Mutating a minibinder against a Pontibacillus lipoprotein

An arginine stands among the leucines, isoleucines and acidic residues of a largely helical site on the target, the small peptidoglycan-associated lipoprotein from Pontibacillus. All structures and outcomes here are computed rather than measured, so experiments could tell a different story.

Target sequence: MLKGWLPLVIIFVLMTGSCSPKEASTLNVYEMNPADYSVFLYSEESKIELEENYIDAILELRLSNPEKLGNISLTKSSIFSKETNHPSISHYPALVIQKNGQTLATMTGQKRKNDIFTLLQDTITYK

Starting minibinder, 66 residues: QEEEEESSVKKKKKKMKKRIFKRGLELIKKMEKKMGAGEDAKNLIEKLIKNLYDFIYEIFKDDDNQ

The binder's first helix offers lysines and arginines to target E45, E49, E52 and D56, and nonpolar side chains to target I48, I55 and L63. Its second helix lies against target L59, R62, P66 and L74. Each variant is made from, and compared with, the current lead, which at first is the starting design.

1. Does F55L+E58V compromise predicted binding relative to the current lead? Result: Yes, it does. Leucine at binder position 55 keeps target L59, R62 and L74 but misses I55 and I58, which the phenylalanine ring reaches. Binder V58 lacks the glutamate's hydrogen bond to the target K76 backbone, and binder K12 loses its salt bridge to target E49. Either mutation could be responsible.

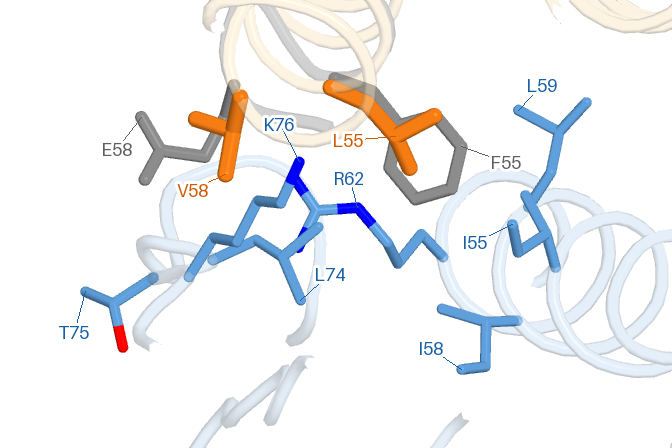
F55L+E58V near target I55, I58, L74 and K76, with old side chains gray, new ones orange and target residues blue. Throughout, dashed lines are the polar contacts of just the one model drawn; the text counts only contacts that most of the models share.

2. Is G24P+K61I likely to strengthen binding? Result: No, it is predicted to weaken it greatly. Binder G24 grazes target L59 and L63, and binder K61 grazes target K76, but the variant cannot be placed reliably. Proline lacks the backbone NH that a helix uses for hydrogen bonding, so it may distort the first helix.

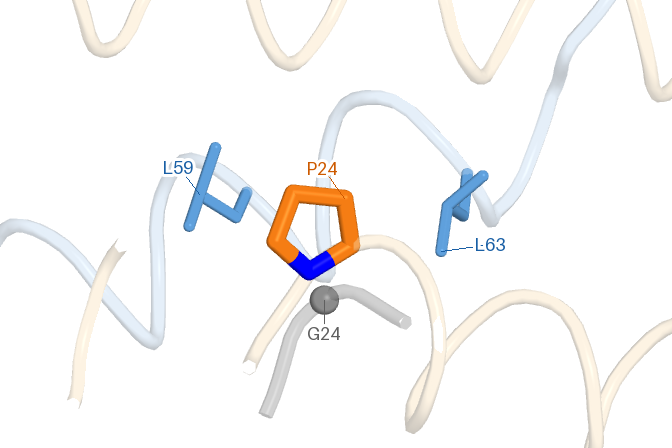
G24P beside target L59 and L63.

3. Does L52V+F55L raise, lower or preserve modelled binding? Result: It lowers it sharply. Binder residue 52 trades target L59 for L63, and residue 55 again loses target I55 and I58. Shrinking neighbouring side chains together probably leaves the nonpolar centre of the interface underfilled.

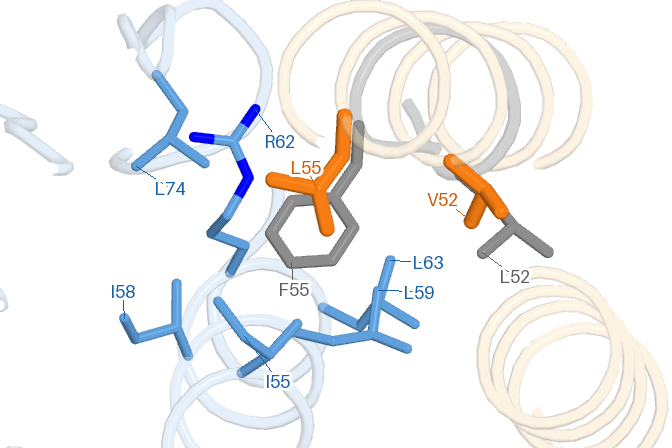
L52V+F55L among target I55, I58, L59, R62, L63 and L74.

4. How does G24L+E58A compare with the current lead in predicted affinity? Result: It falls far short. No dependable bound arrangement emerges, so there are no new contacts to interpret. Leucine may crowd the space around binder G24, while alanine removes the glutamate that lies on target L74 and T75 and bonds to the K76 backbone.

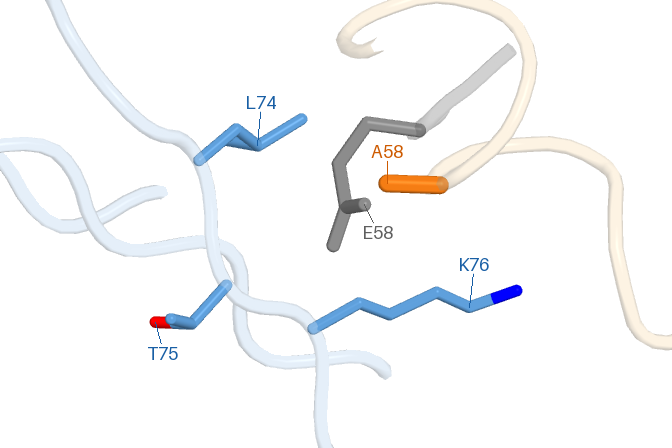
E58A beside target L74, T75 and K76.

5. Is the design expected to bind worse after V9A+I28G? Result: Yes, much worse. Binder residue 9 gives up a glancing contact with target E45 and S46, and residue 28 no longer rests on target L63. Glycine also tends to destabilize helices, which may add to the cost.

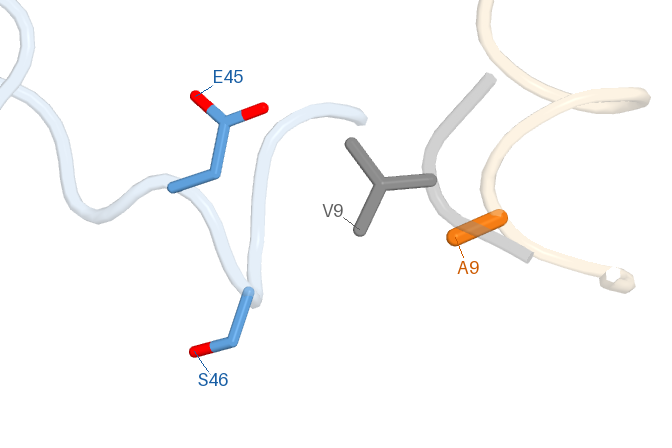
V9A near target E45 and S46.

6. Is computed binding worse or better with L44H+F55M? Result: Worse. The more polar histidine lets go of target P66. Methionine meets target L59, R62 and L63 but loses I55, I58 and L74, suggesting that a flexible chain covers this patch less well than a broad ring.

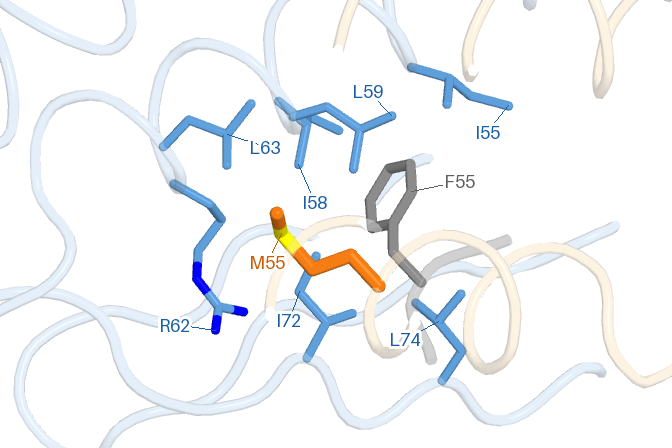
F55M among target I55, I58, L59, R62, L63 and L74.

7. Does L44M+I59V compromise predicted binding relative to the current lead? Result: No, it is an improvement, and both mutations are carried forward. Binder M44 stays on target P66. Binder V59 drops target L74 but keeps Y30, I55 and the backbone hydrogen bond to K76. Both swaps preserve nonpolar character, though the contacts do not explain the gain.

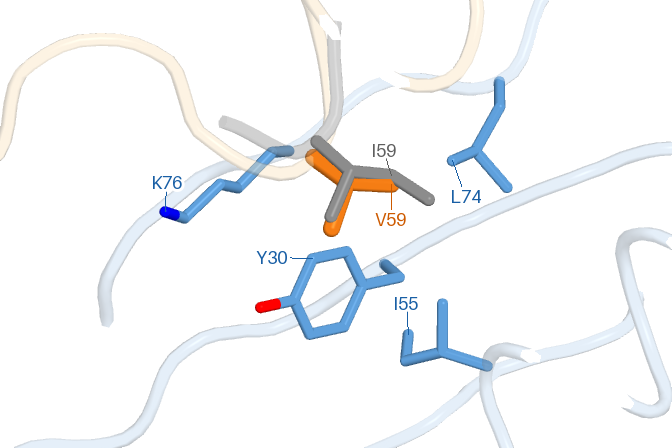
I59V beside target Y30, I55, L74 and K76.

8. Is M16K+V59F likely to strengthen binding? Result: No, it is predicted to weaken it. Lysine exchanges methionine's packing against target I48, E51 and E52 for a salt bridge to E51. Binder F59 retains target Y30 and I55 but loses the backbone bond to K76, and the binder shifts. The new charge pair apparently does not offset these losses.

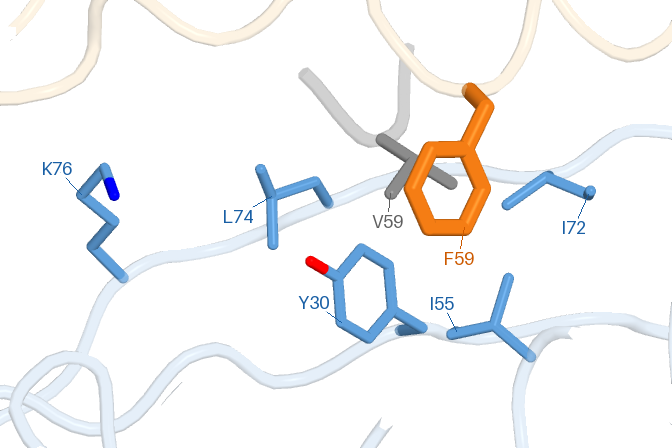
V59F near target Y30, I55, I72, L74 and K76.

9. Does R23I+N51F raise, lower or preserve modelled binding? Result: It lowers it severely, and where the variant sits is uncertain. In the current lead, binder R23 forms salt bridges with target E52 and D56, and binder N51 hydrogen-bonds to target R62. Neither replacement can do the same. Lost charge pairing is a plausible cause, as is the bulk of the new ring.

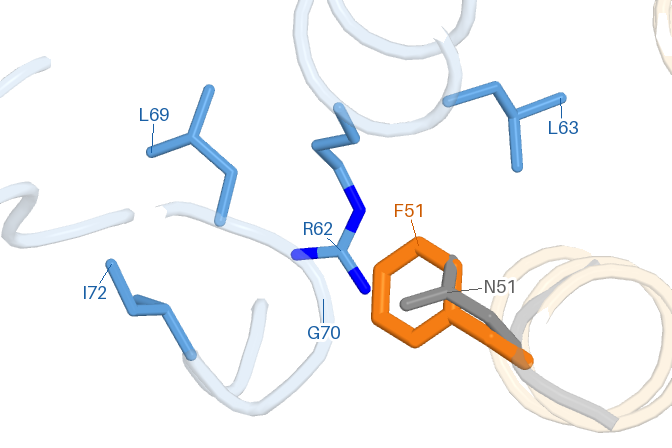
N51F, laid onto the earlier design's pose, near target R62, L63, L69, G70 and I72.

10. How does F55I+E58D compare with the current lead in predicted affinity? Result: It falls far below it. Isoleucine at binder position 55 keeps target L59 and R62 and picks up I72, but leaves target I55, I58 and L74. The shorter aspartate also loses target L74, and binder N51 parts from target R62. Reduced reach at both mutated positions is a likely explanation.

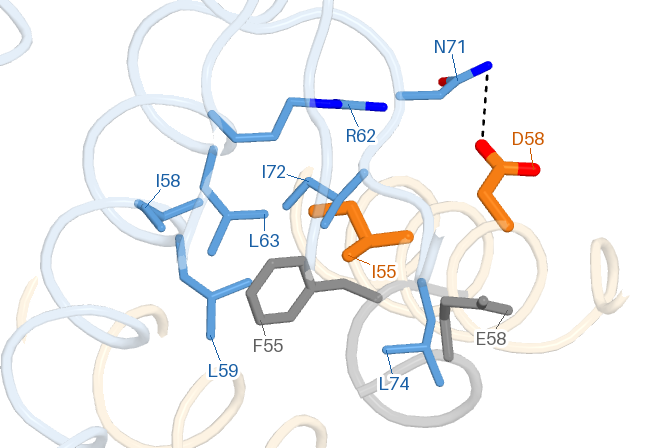
F55I+E58D near target I58, L59, R62, I72 and L74.

11. Is the design expected to bind worse after M31K+V59L? Result: Yes, it is. Binder M31 rests on target L63 and P66, whereas lysine only skims L63 and S64. Leucine at binder position 59 adds target L74 but loses the backbone bond to K76, which may matter more. Binder R23 also switches from target E52 and D56 to E60.

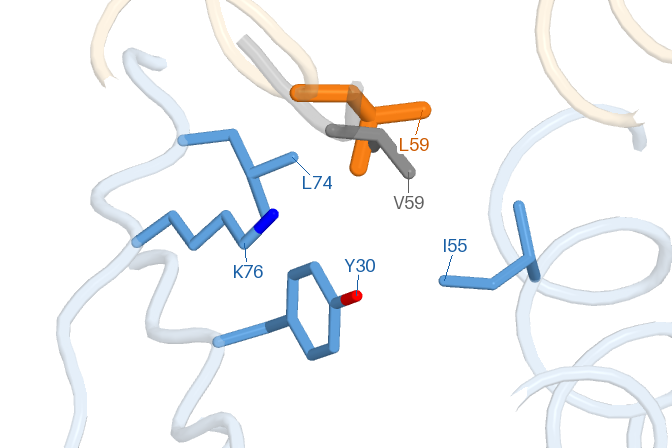
V59L beside target Y30, I55, L74 and K76.

12. Is computed binding worse or better with G24A+E58S? Result: Much worse. Alanine settles against target L59, but binder L48 loses target L63, and serine only brushes target L74, where glutamate packs. Even a methyl group at binder position 24 may disturb the close fit, although the serine could equally be to blame.

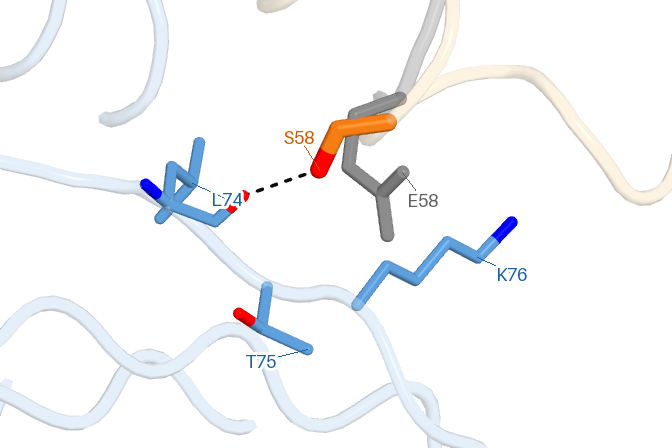
E58S beside target L74, T75 and K76.

13. Does L27M+I28W compromise predicted binding relative to the current lead? Result: Yes, severely. Binder M27 keeps target L63 but loses E60, while binder residues 28 and 31 both come away from L63. Binder R23 loses its bridge to target E52 and approaches the like-charged target K113. Tryptophan may be too bulky to sit where isoleucine does.

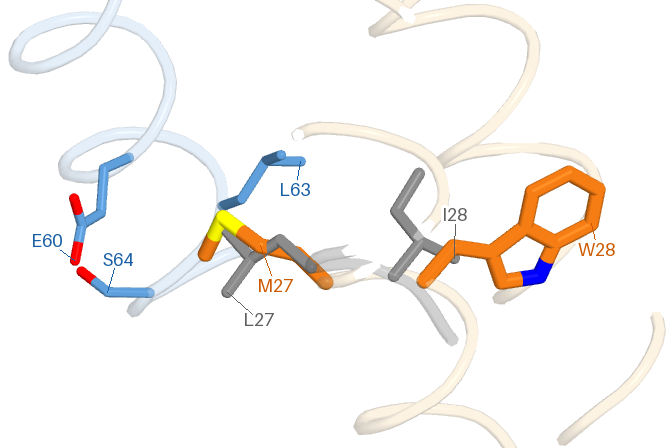
L27M+I28W near target E60, L63 and S64.

14. Is K13W+V59I likely to strengthen binding? Result: No, it is predicted to weaken it greatly. Tryptophan lies against target I48 and K76, removing a positive charge near K76 but also the salt bridge to E45. Binder I59 gains target L74 and loses Y30 and the backbone bond to K76. Isoleucine makes those contacts in the starting design, so suspicion leans toward tryptophan, without proof.

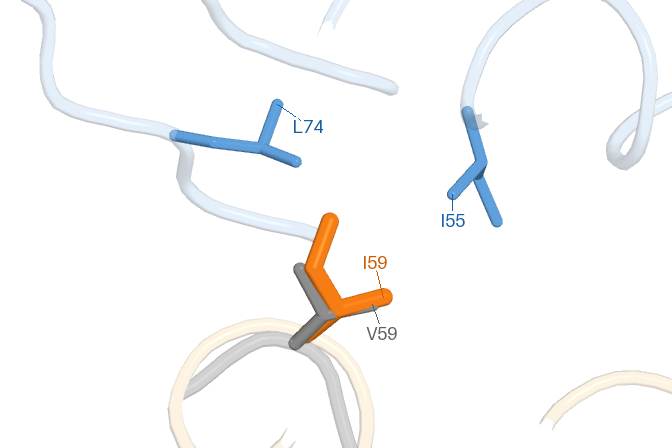
V59I near target I55 and L74, with the old binder laid onto the new pose.

15. Does G24Y+I28M raise, lower or preserve modelled binding? Result: It lowers it sharply. Tyrosine reaches target L59, but methionine hardly meets target L63, where isoleucine packs. Binder L27 loses target E60, and binder N51 loses its bond to target R62. A large ring in place of glycine may wedge the surfaces apart.

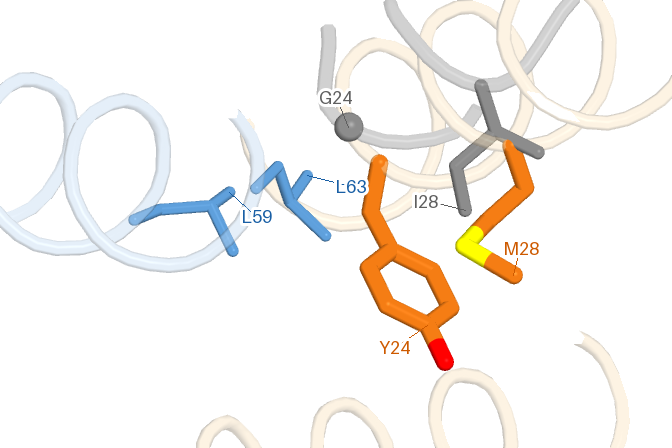
G24Y+I28M beside target L59 and L63.

16. How does K12Y+K13S compare with the current lead in predicted affinity? Result: It falls far short. The salt bridges to target E49 and E45 disappear. Tyrosine instead lies against target N28, E45 and I48, and serine hydrogen-bonds to target K76. The binder shifts and its M44 leaves target P66, suggesting that the lysines help align the whole interface.

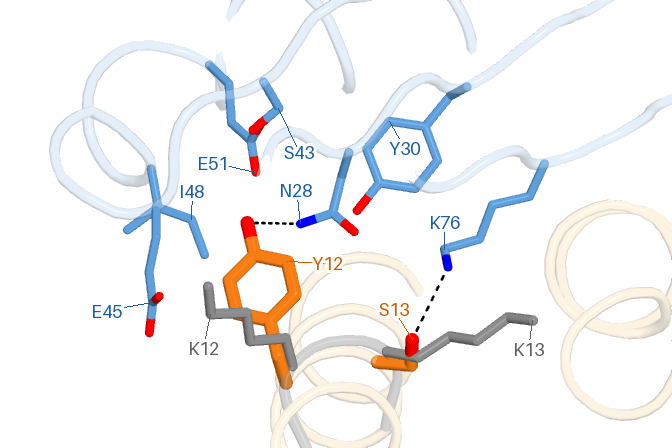
K12Y+K13S near target N28, E45, I48 and K76, with the old binder laid onto the new pose.

17. Is the design expected to bind worse after V9Y+K12N? Result: Yes, much worse. Tyrosine finds target F80, but asparagine makes only faint contacts in place of lysine's packing on target I48 and bridge to E49. The binder moves again, taking its M16 and I20 off target E52. This fits an anchoring role for binder K12, though the tyrosine may also drive the shift.

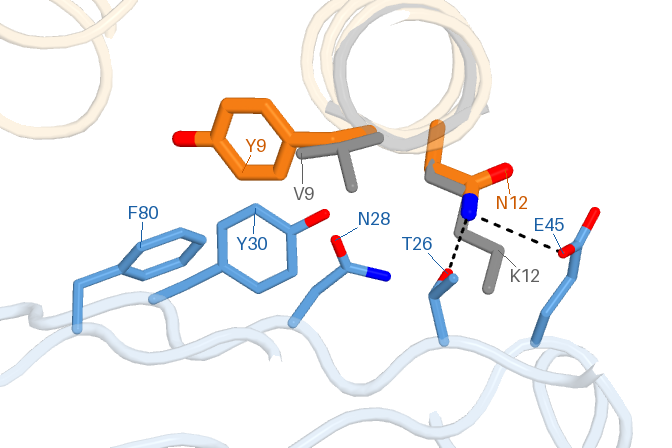
V9Y+K12N near target T26, N28, Y30, E45 and F80, with the old binder laid onto the new pose.

18. Is computed binding worse or better with V9I+N51I? Result: Better, and both mutations are carried forward. Binder I51 gives up the hydrogen bond to target R62 and nestles against L63, P66 and G70. Binder K47 gains target P66, while binder M31 loses target L63. Residue 9 of the binder remains peripheral, so nonpolar burial at position 51 is the likelier cause, but neither mutation is tested alone.

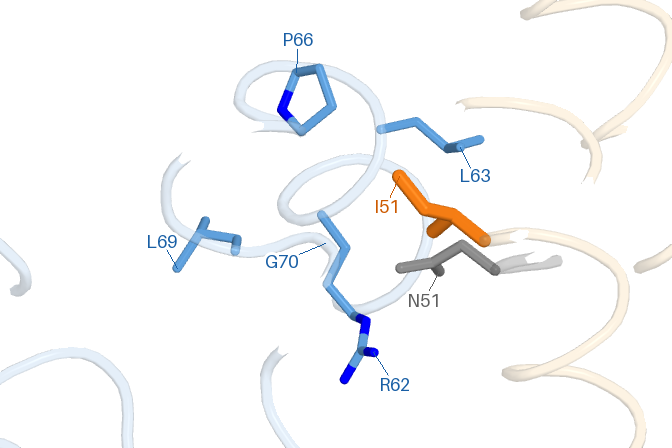
N51I among target R62, L63, P66, L69 and G70.

19. Does K17A+D63L compromise predicted binding relative to the current lead? Result: Yes, it does. Neither binder position holds a lasting contact with the target before or after, so direct contacts do not explain this. Elsewhere, binder F55 loses target R62, binder E58 loses target L74, and binder I51 trades target G70 for R62, hinting at an indirect effect.

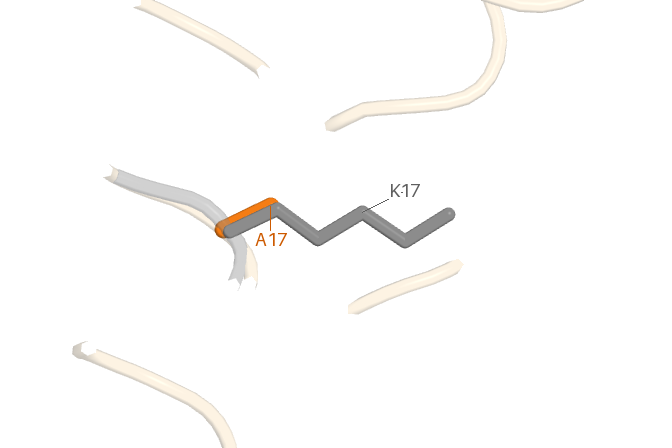
K17A, with no target residue close enough to be drawn.

The best design overall carries V9I+L44M+N51I+I59V. It is predicted to bind better than the starting design, and its interface is modelled with confidence.

Final sequence: QEEEEESSIKKKKKKMKKRIFKRGLELIKKMEKKMGAGEDAKNMIEKLIKILYDFIYEVFKDDDNQ

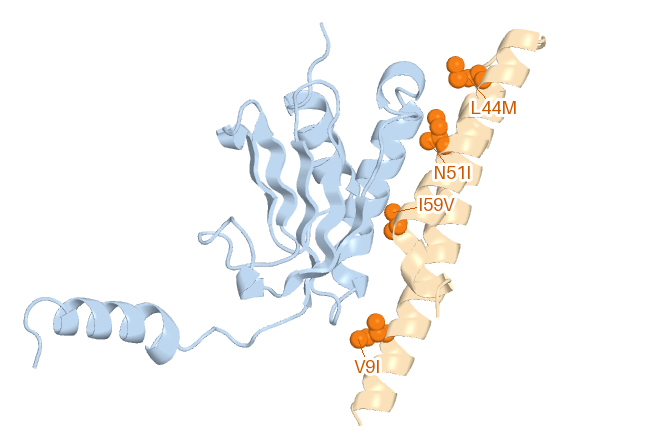
The final complex, with the target pale blue, the binder pale orange and the side chains changed by V9I+L44M+N51I+I59V as orange spheres.

What does this target want from a binder? Because the mutations come in pairs, preferences at single positions are inferences. The predictions favor a nonpolar centre, with an aromatic ring at binder position 55 spanning target I55, I58, L59, R62 and L74. Around it they favor medium-sized nonpolar side chains: binder M16, I20 and L52 along target I48, I55 and L59, and binder L27, I28, M44, L48 and I51 around target L63 and P66. A compact valine suits binder position 59, where it meets target Y30 and I55 and keeps the backbone bond to K76.

Along the acidic flank, the predictions favor positive charge, with binder K12 facing target E49 and binder R19 and R23 facing the E52 and D56 patch. They also favor keeping the long side chains of binder K13 and E58 against target I48 and L74, respectively. They disfavor replacing binder G24, trading F55 for a non-aromatic residue, shortening E58, putting glycine or tryptophan at position 28, or placing polar or charged residues at positions 16 and 44.